Designing a minibinder for an Arm DNA-binding domain

The chemical problem at this site was how to cover exposed hydrophobic side chains in a surface crowded with positive charge. The target, an Arm DNA-binding domain-containing protein from Neisseriales, offered a sheet bearing tryptophan, methionine and tyrosine, with a lysine-rich helix nearby. Every structure and every binding outcome described here was computed rather than measured.

The target sequence was: MPLTKLEVDKAKPKDDGKIAKIADGLGLSLWVMPNGAKYWRFKYRWAEKEKSLALGVYPEVSLKAARTKRDEARRILSSGTDPSLQRQNDKLARKMAEKKQL

The 76-residue minibinder began as: MSKKKRKLLSLFRRLLRKRLAEIGLGGNEAIFRAYEEMAEKMSEDELLDYMMQNLTDEEKEPEEAAEIMRGEDDEQ

Structure prediction before any mutation:
Amino acid sequence: MPLTKLEVDKAKPKDDGKIAKIADGLGLSLWVMPNGAKYWRFKYRWAEKEKSLALGVYPEVSLKAARTKRDEARRILSSGTDPSLQRQNDKLARKMAEKKQL
Amino acid sequence: MSKKKRKLLSLFRRLLRKRLAEIGLGGNEAIFRAYEEMAEKMSEDELLDYMMQNLTDEEKEPEEAAEIMRGEDDEQ
């Protein structure tokens, strides 16, 4: 079942120190770390490996924004591109544009 | 430096080497050293946060970091 904002606000770390992973759907989960930090992660498979993409930190990235970012990552994946690699290539291109001063 | 921080840095170096290789910078020791210096100055929580946001693509990688944060290093 999809998460509510209340469930996101109330999510607690697990007592055993493992990551608490609470699914929203379509690959999006809230991850609660042992120290209490809350991350949005998109889980997917690429080249026979399970991967996850960091979509940001709650509450800086809201549940609604995380769902938008999840949907973007899903479209990139369906187009045949690793969304993690595309993010890294985009960061590099942006950095090179800043340095060139054309 | 704490034993927990030392374990986090060891994981950070391995993941950073992998990431730099993936983006074509695997042999650039100056870039590696710059990130290493940044990480050495971070608190344990800050370094964990950086790794979670930037380096941990494979599912077991976040779990490795979480295990270190459990504080198992003081059993002696």

The starting design laid its third and fourth helices, and the loop between them, against the target's sheet and adjoining loops. Each mutant was made from the working design, the best so far, and compared with it. All substitutions were in the binder.

1. We begin with A66T, in helix 4, where the alanine rested against the target's I19 and P34. The calculation was indifferent, and the working design stayed. Threonine touched the same residues, suggesting that there was room for a slightly larger side chain but little to gain from it.

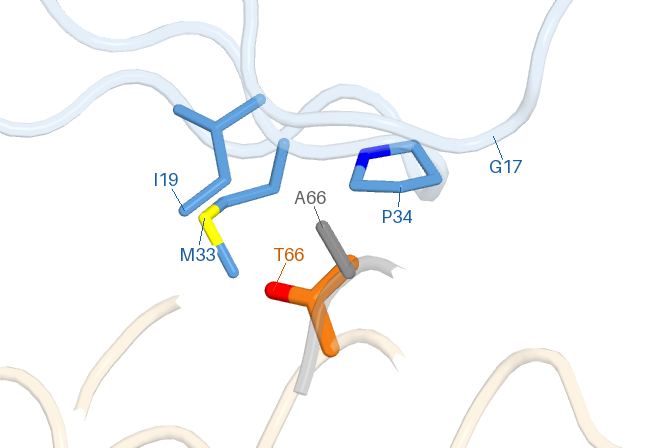
A66T near the target's I19 and P34, with the old side chain gray, the new one orange and target residues blue. The close-ups each come from a single predicted structure, whose polar contacts are dashed; the discussion ignores those that don't recur across predictions.

2. E59Y replaced a loop glutamate that formed salt bridges with the target's K21 and K43 but sat near the like-charged E50. Predicted binding was essentially unchanged, so the mutant was set aside. Tyrosine hydrogen-bonded to K21, lay against W31 and K43, and paired backbones with E50, perhaps just compensating for the lost salt bridges.

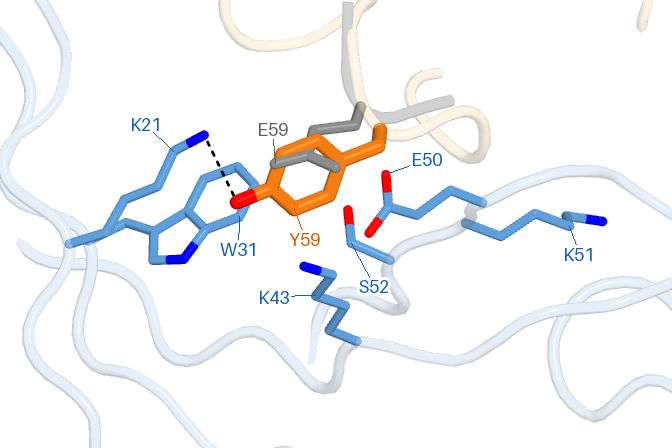
E59Y among the target's K21, W31, K43 and E50.

3. D57V and E67K came together. The loop aspartate touched the target's K51, hydrogen-bonded to S84 and paired backbones with S52, while E67 in helix 4 had no steady partner. The pair was favored by the calculation and became the working design. Valine kept the backbone pairing and nestled against K51 and S84, and K67 stayed out of contact. A branched side chain may have suited this strand-like stretch, but neither substitution was tested alone.

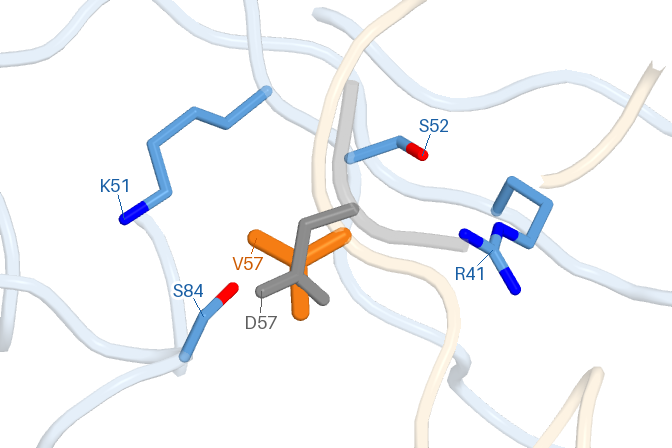
D57V beside the target's R41, K51, S52 and S84.

4. P62G removed a helix 4 proline that leaned on the target's W31. The calculation showed no real preference, and proline stayed. Glycine only grazed I19, W31 and M33, and the binder shifted, possibly offsetting the loss with new contacts to R41 and K51.

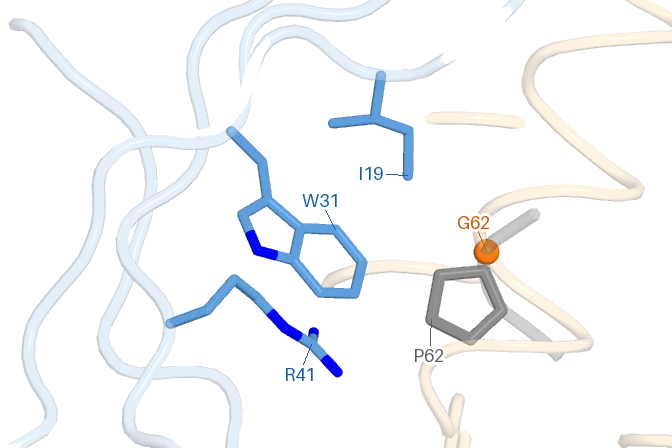
P62G with the target's I19, W31 and R41.

5. L48V shortened a helix 3 side chain that lay against the target's M33. This was predicted to boost binding, and the mutant became the working design. Valine scarcely reached M33, so the contacts did not explain the gain. A smaller residue might have let the helix settle more comfortably.

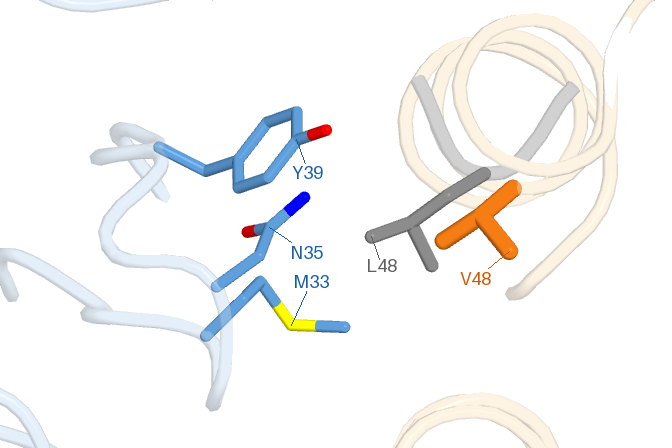
L48V near the target's M33, N35 and Y39.

6. I31L altered helix 2, where isoleucine met the target's M96. Predicted binding held level, and the substitution was not kept. Leucine touched M96 and also K95, so either hydrophobic shape seemed acceptable.

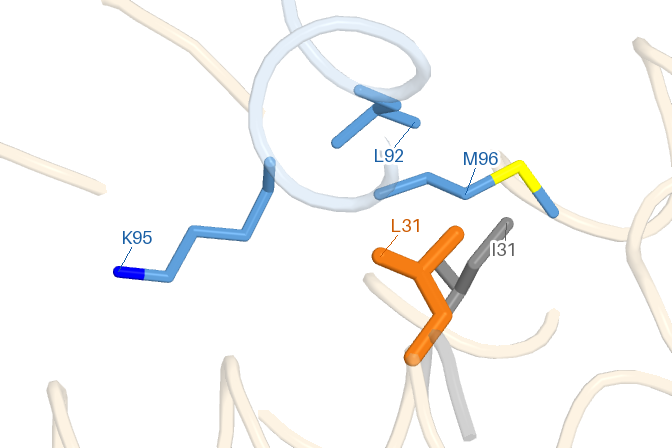
I31L facing the target's L92, K95 and M96.

7. P62G was tried again, now with V48 present, removing the same contact with the target's W31. The calculation disfavored it, and it was dropped. Glycine again made only glancing contacts, while the binder's R19, I23 and T56 lost interactions with the target's Q88, N89 and R41. The cost of a flexible glycine apparently depended on the surrounding design.

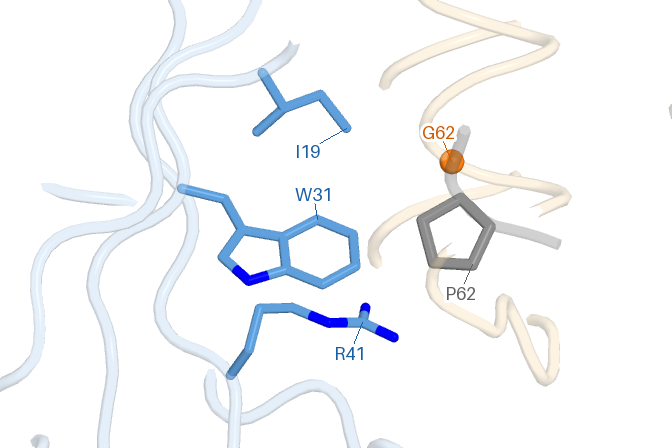
P62G in the V48 background, with the target's I19, W31 and R41.

8. A34D and Y35L changed neighbors in helix 2. Alanine touched the target's K99, while tyrosine lay along L92 and K95 and hydrogen-bonded to the L92 backbone. Together they were predicted to diminish binding and were discarded. Aspartate formed no salt bridge with K99, and leucine kept only K95. Losing the hold on L92 was a plausible cause, though the two effects could not be separated.

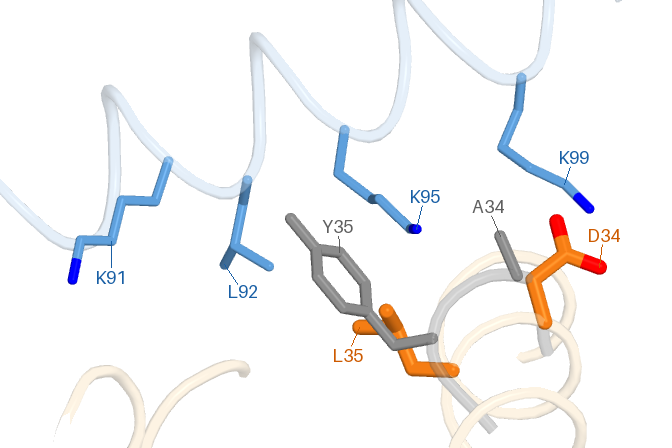
A34D and Y35L beside the target's K91, L92, K95 and K99.

9. T56Y and R70W introduced two aromatic residues. The loop threonine hydrogen-bonded to the target's R41 through both backbone and side chain, and the helix 4 arginine bonded to the G17 backbone. The calculation strongly disfavored the pair, which went no further. Tyrosine kept only the backbone bond, and tryptophan moved to M33, P34 and N35. The added packing seemingly could not replace the lost polar contacts.

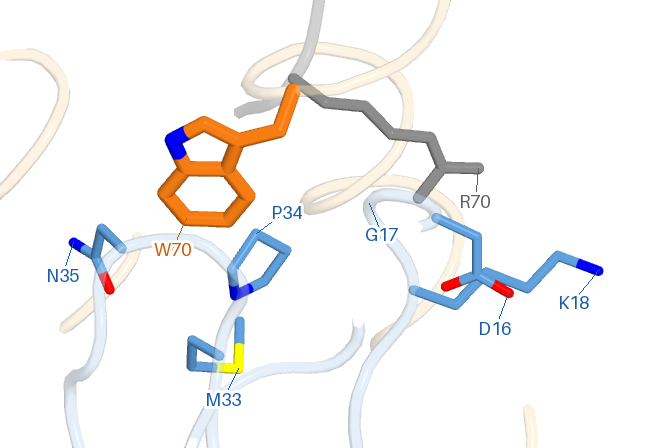
R70W near the target's G17, M33, P34 and N35.

10. N54L and V57I replaced a helix 3 asparagine that hydrogen-bonded to the target's K91 and the loop valine beside K51, S52 and S84. Predicted binding diminished sharply, leaving the working design in place. No reliable binding arrangement emerged. Leucine could not make asparagine's hydrogen bond, and isoleucine might have crowded the loop, but the cause remained uncertain.

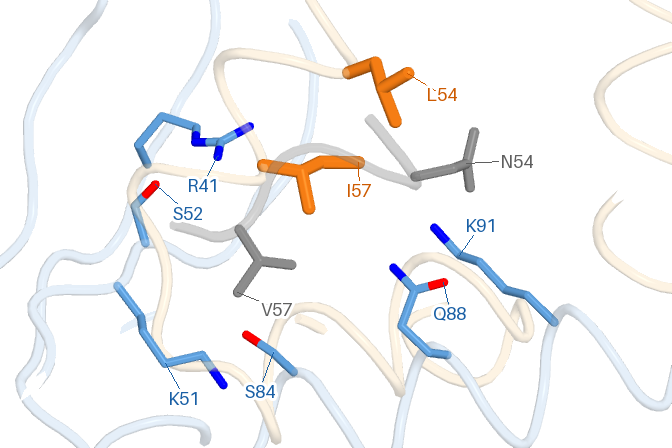
N54L and V57I laid onto the earlier design's pose, near the target's K51, S52, S84 and K91.

11. M52I and V57E changed that valine again, along with the helix 3 methionine spanning the target's W31, M33 and Y39. This mutant was heavily disfavored by the calculation and was not kept. Glutamate retained valine's contacts and added a salt bridge to K51, but isoleucine did not reach W31. Methionine's length may have mattered, although neither substitution was isolated.

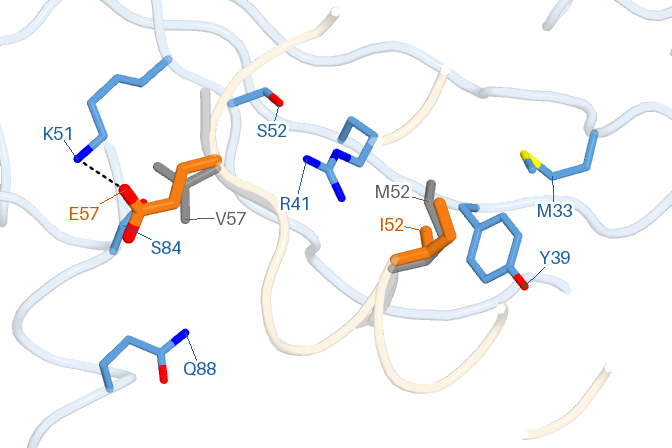
M52I and V57E with the target's M33, Y39, R41, K51 and S84.

12. M51I changed a helix 3 residue with no steady target contact. The prediction hardly moved, and methionine remained. Isoleucine found no partner either, consistent with a position outside the interface.

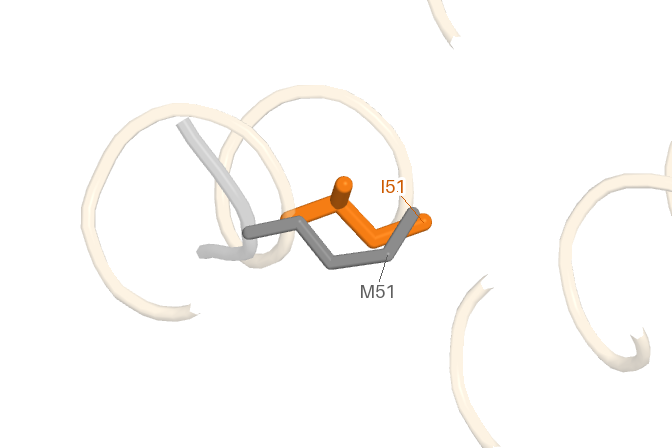
M51I, with no target residue close enough to be drawn.

13. R19E reversed a charge in helix 1, where arginine lay against the target's Q88. It was predicted to diminish binding greatly and was discarded. Glutamate still touched Q88 and gained a salt bridge to K91, yet the binder's V57 lost contact with K51 and S84. The damage may therefore have come from disturbing the loop.

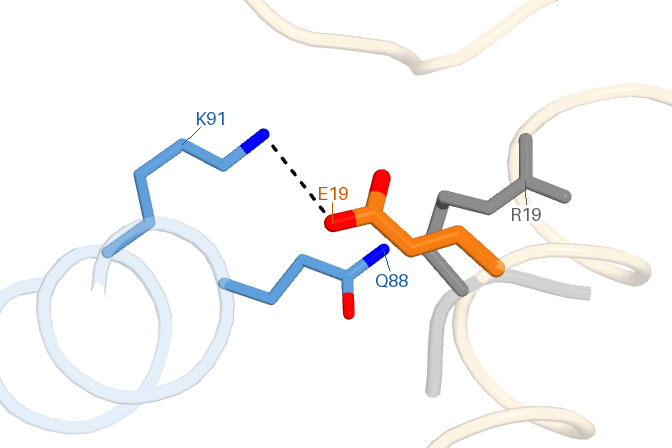
R19E beside the target's Q88 and K91.

14. Q53Y and M69S were combined. The helix 3 glutamine touched the target's Y39 and V57 and bonded to K91 through its backbone, while the helix 4 methionine covered M33, P34 and N35. The calculation came down strongly against the pair, and the working design stood. The binder could not be placed with confidence. Tyrosine's bulk, serine's short reach or both could have been responsible.

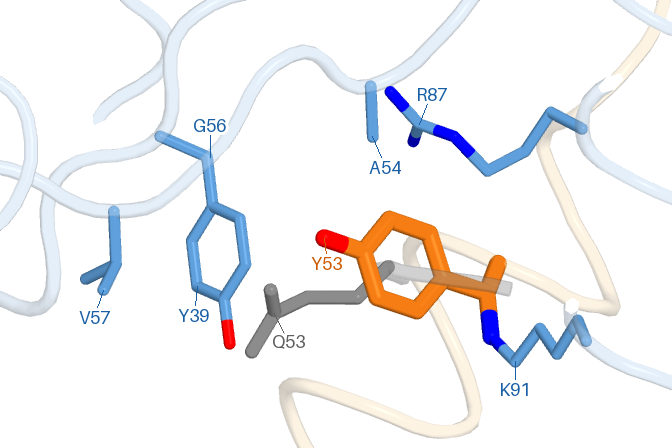
Q53Y near the target's Y39, A54, G56, V57 and K91.

15. E58R reversed the charge of a loop glutamate that only brushed the target's K49 and E50. Predicted binding fell steeply, so glutamate stayed. The binder adopted a different pose, in which arginine had no steady partner. Repulsion from the nearby lysines was a reasonable guess, since the old contacts were too faint to explain the loss.

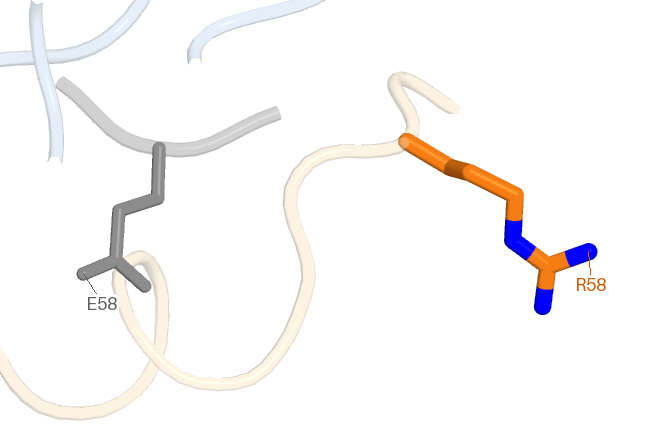
E58R, with the old binder laid onto the new pose and no target residue close enough to be drawn.

16. R19H returned to the arginine lying against the target's Q88. The calculation strongly disfavored it, and it was dropped. Histidine touched Q88 and even hydrogen-bonded to it, but the binder's V57 lost S84, as it had with R19E. Arginine's length or charge perhaps helped to keep the binder seated.

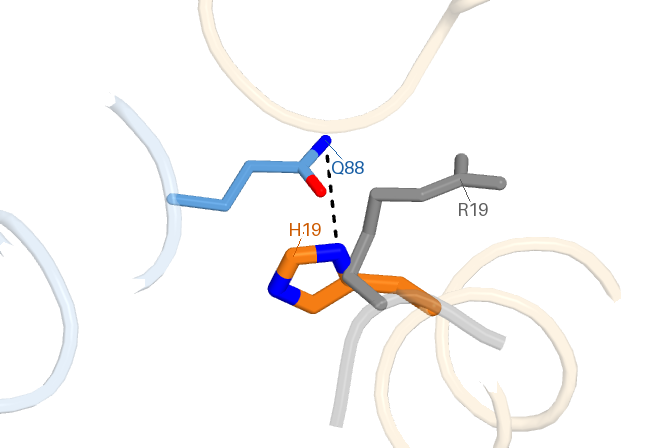
R19H beside the target's Q88.

17. P62A and G71A replaced the proline on the target's W31 and a loop glycine with no steady contact. Predicted binding was about the same, and neither was adopted. A71 remained free, while A62 preserved the W31 contact that glycine had largely lost. A small hydrophobic side chain appeared sufficient there.

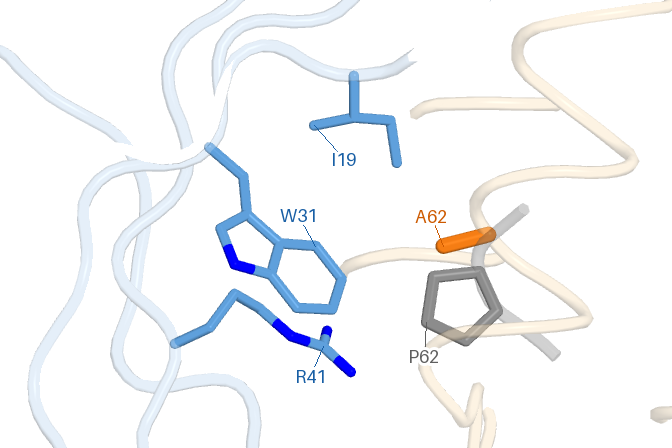
P62A with the target's I19, W31 and R41.

18. E22L exchanged a helix 1 glutamate that rested against the target's L85. A large drop in binding was predicted, and the mutant was discarded. Although leucine might seem a natural partner for L85, it made no steady contact, and the binder's I23 lost N89. The contacts only partly explained so large an effect.

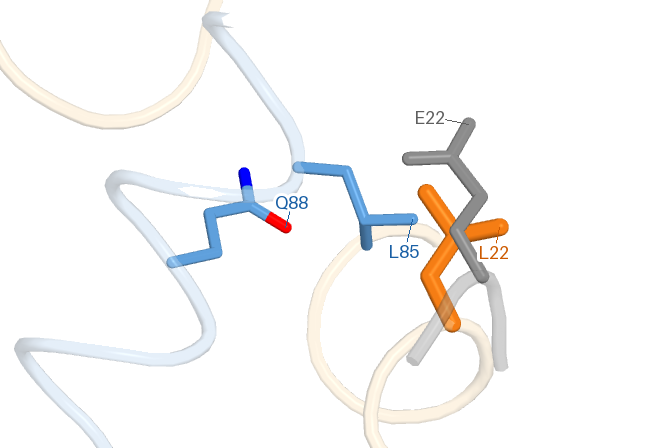
E22L near the target's L85 and Q88.

19. Q53M replaced the glutamine that touched the target's Y39 and V57 and bonded to K91. The calculation rated it about even, so glutamine remained. Methionine lost the K91 bond but spread across Y39, A54, G56 and V57, suggesting that a flexible, unbranched side chain fitted whether polar or not.

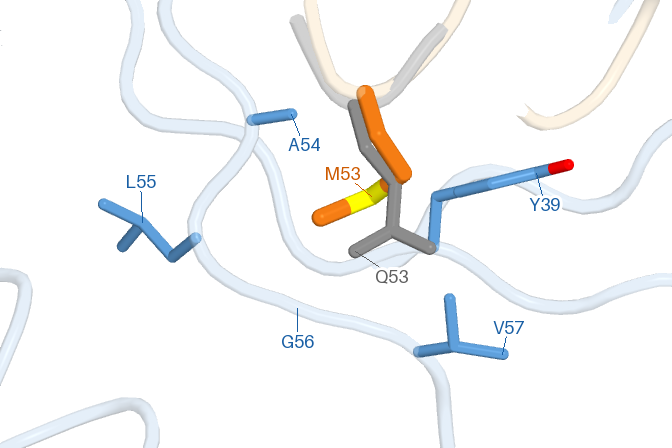
Q53M against the target's Y39, A54, G56 and V57.

The best design overall was the mutant from step 5, carrying L48V, D57V and E67K. It was strongly favored over the start by the calculation, and its interface was predicted with confidence.

Its sequence was: MSKKKRKLLSLFRRLLRKRLAEIGLGGNEAIFRAYEEMAEKMSEDELVDYMMQNLTVEEKEPEEAAKIMRGEDDEQ

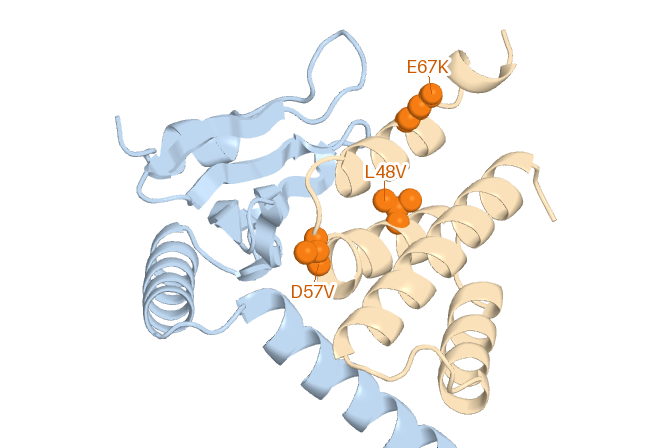
The final complex, with the target pale blue, the binder pale orange and side chains that differ from the start as orange spheres.

What, then, did this target want? The predictions favored hydrophobic cover for its sheet: the binder's long M52 across W31, M33 and Y39, M69 beside M33 and P34, a smaller valine at 48, and proline or alanine at 62. They favored a loop that paired backbones with the target's E50 and S52, with valine at 57 and an acidic residue at 58. Hydrogen bonds ran from the binder's D49 to Y39, N54 to K91, T56 to R41 and R70 to G17. Along the target's helix, the preferred design kept R19 against Q88, E22 against L85, and L20, I23 and Y35 around L92. The evidence for binder positions 35, 52, 54, 56, 57, 69 and 70 came only from paired substitutions, and D49, L20 and I23 were never varied.

Binder positions 31, 51, 53, 59 and 66 tolerated at least one alternative. The predictions argued against replacing R19 or E22, putting arginine at 58 or glycine at 62, and trading hydrogen-bonding side chains for bulk. Nor did they reliably reward extra salt bridges to the target's lysines, which appeared in several of the most disfavored mutants.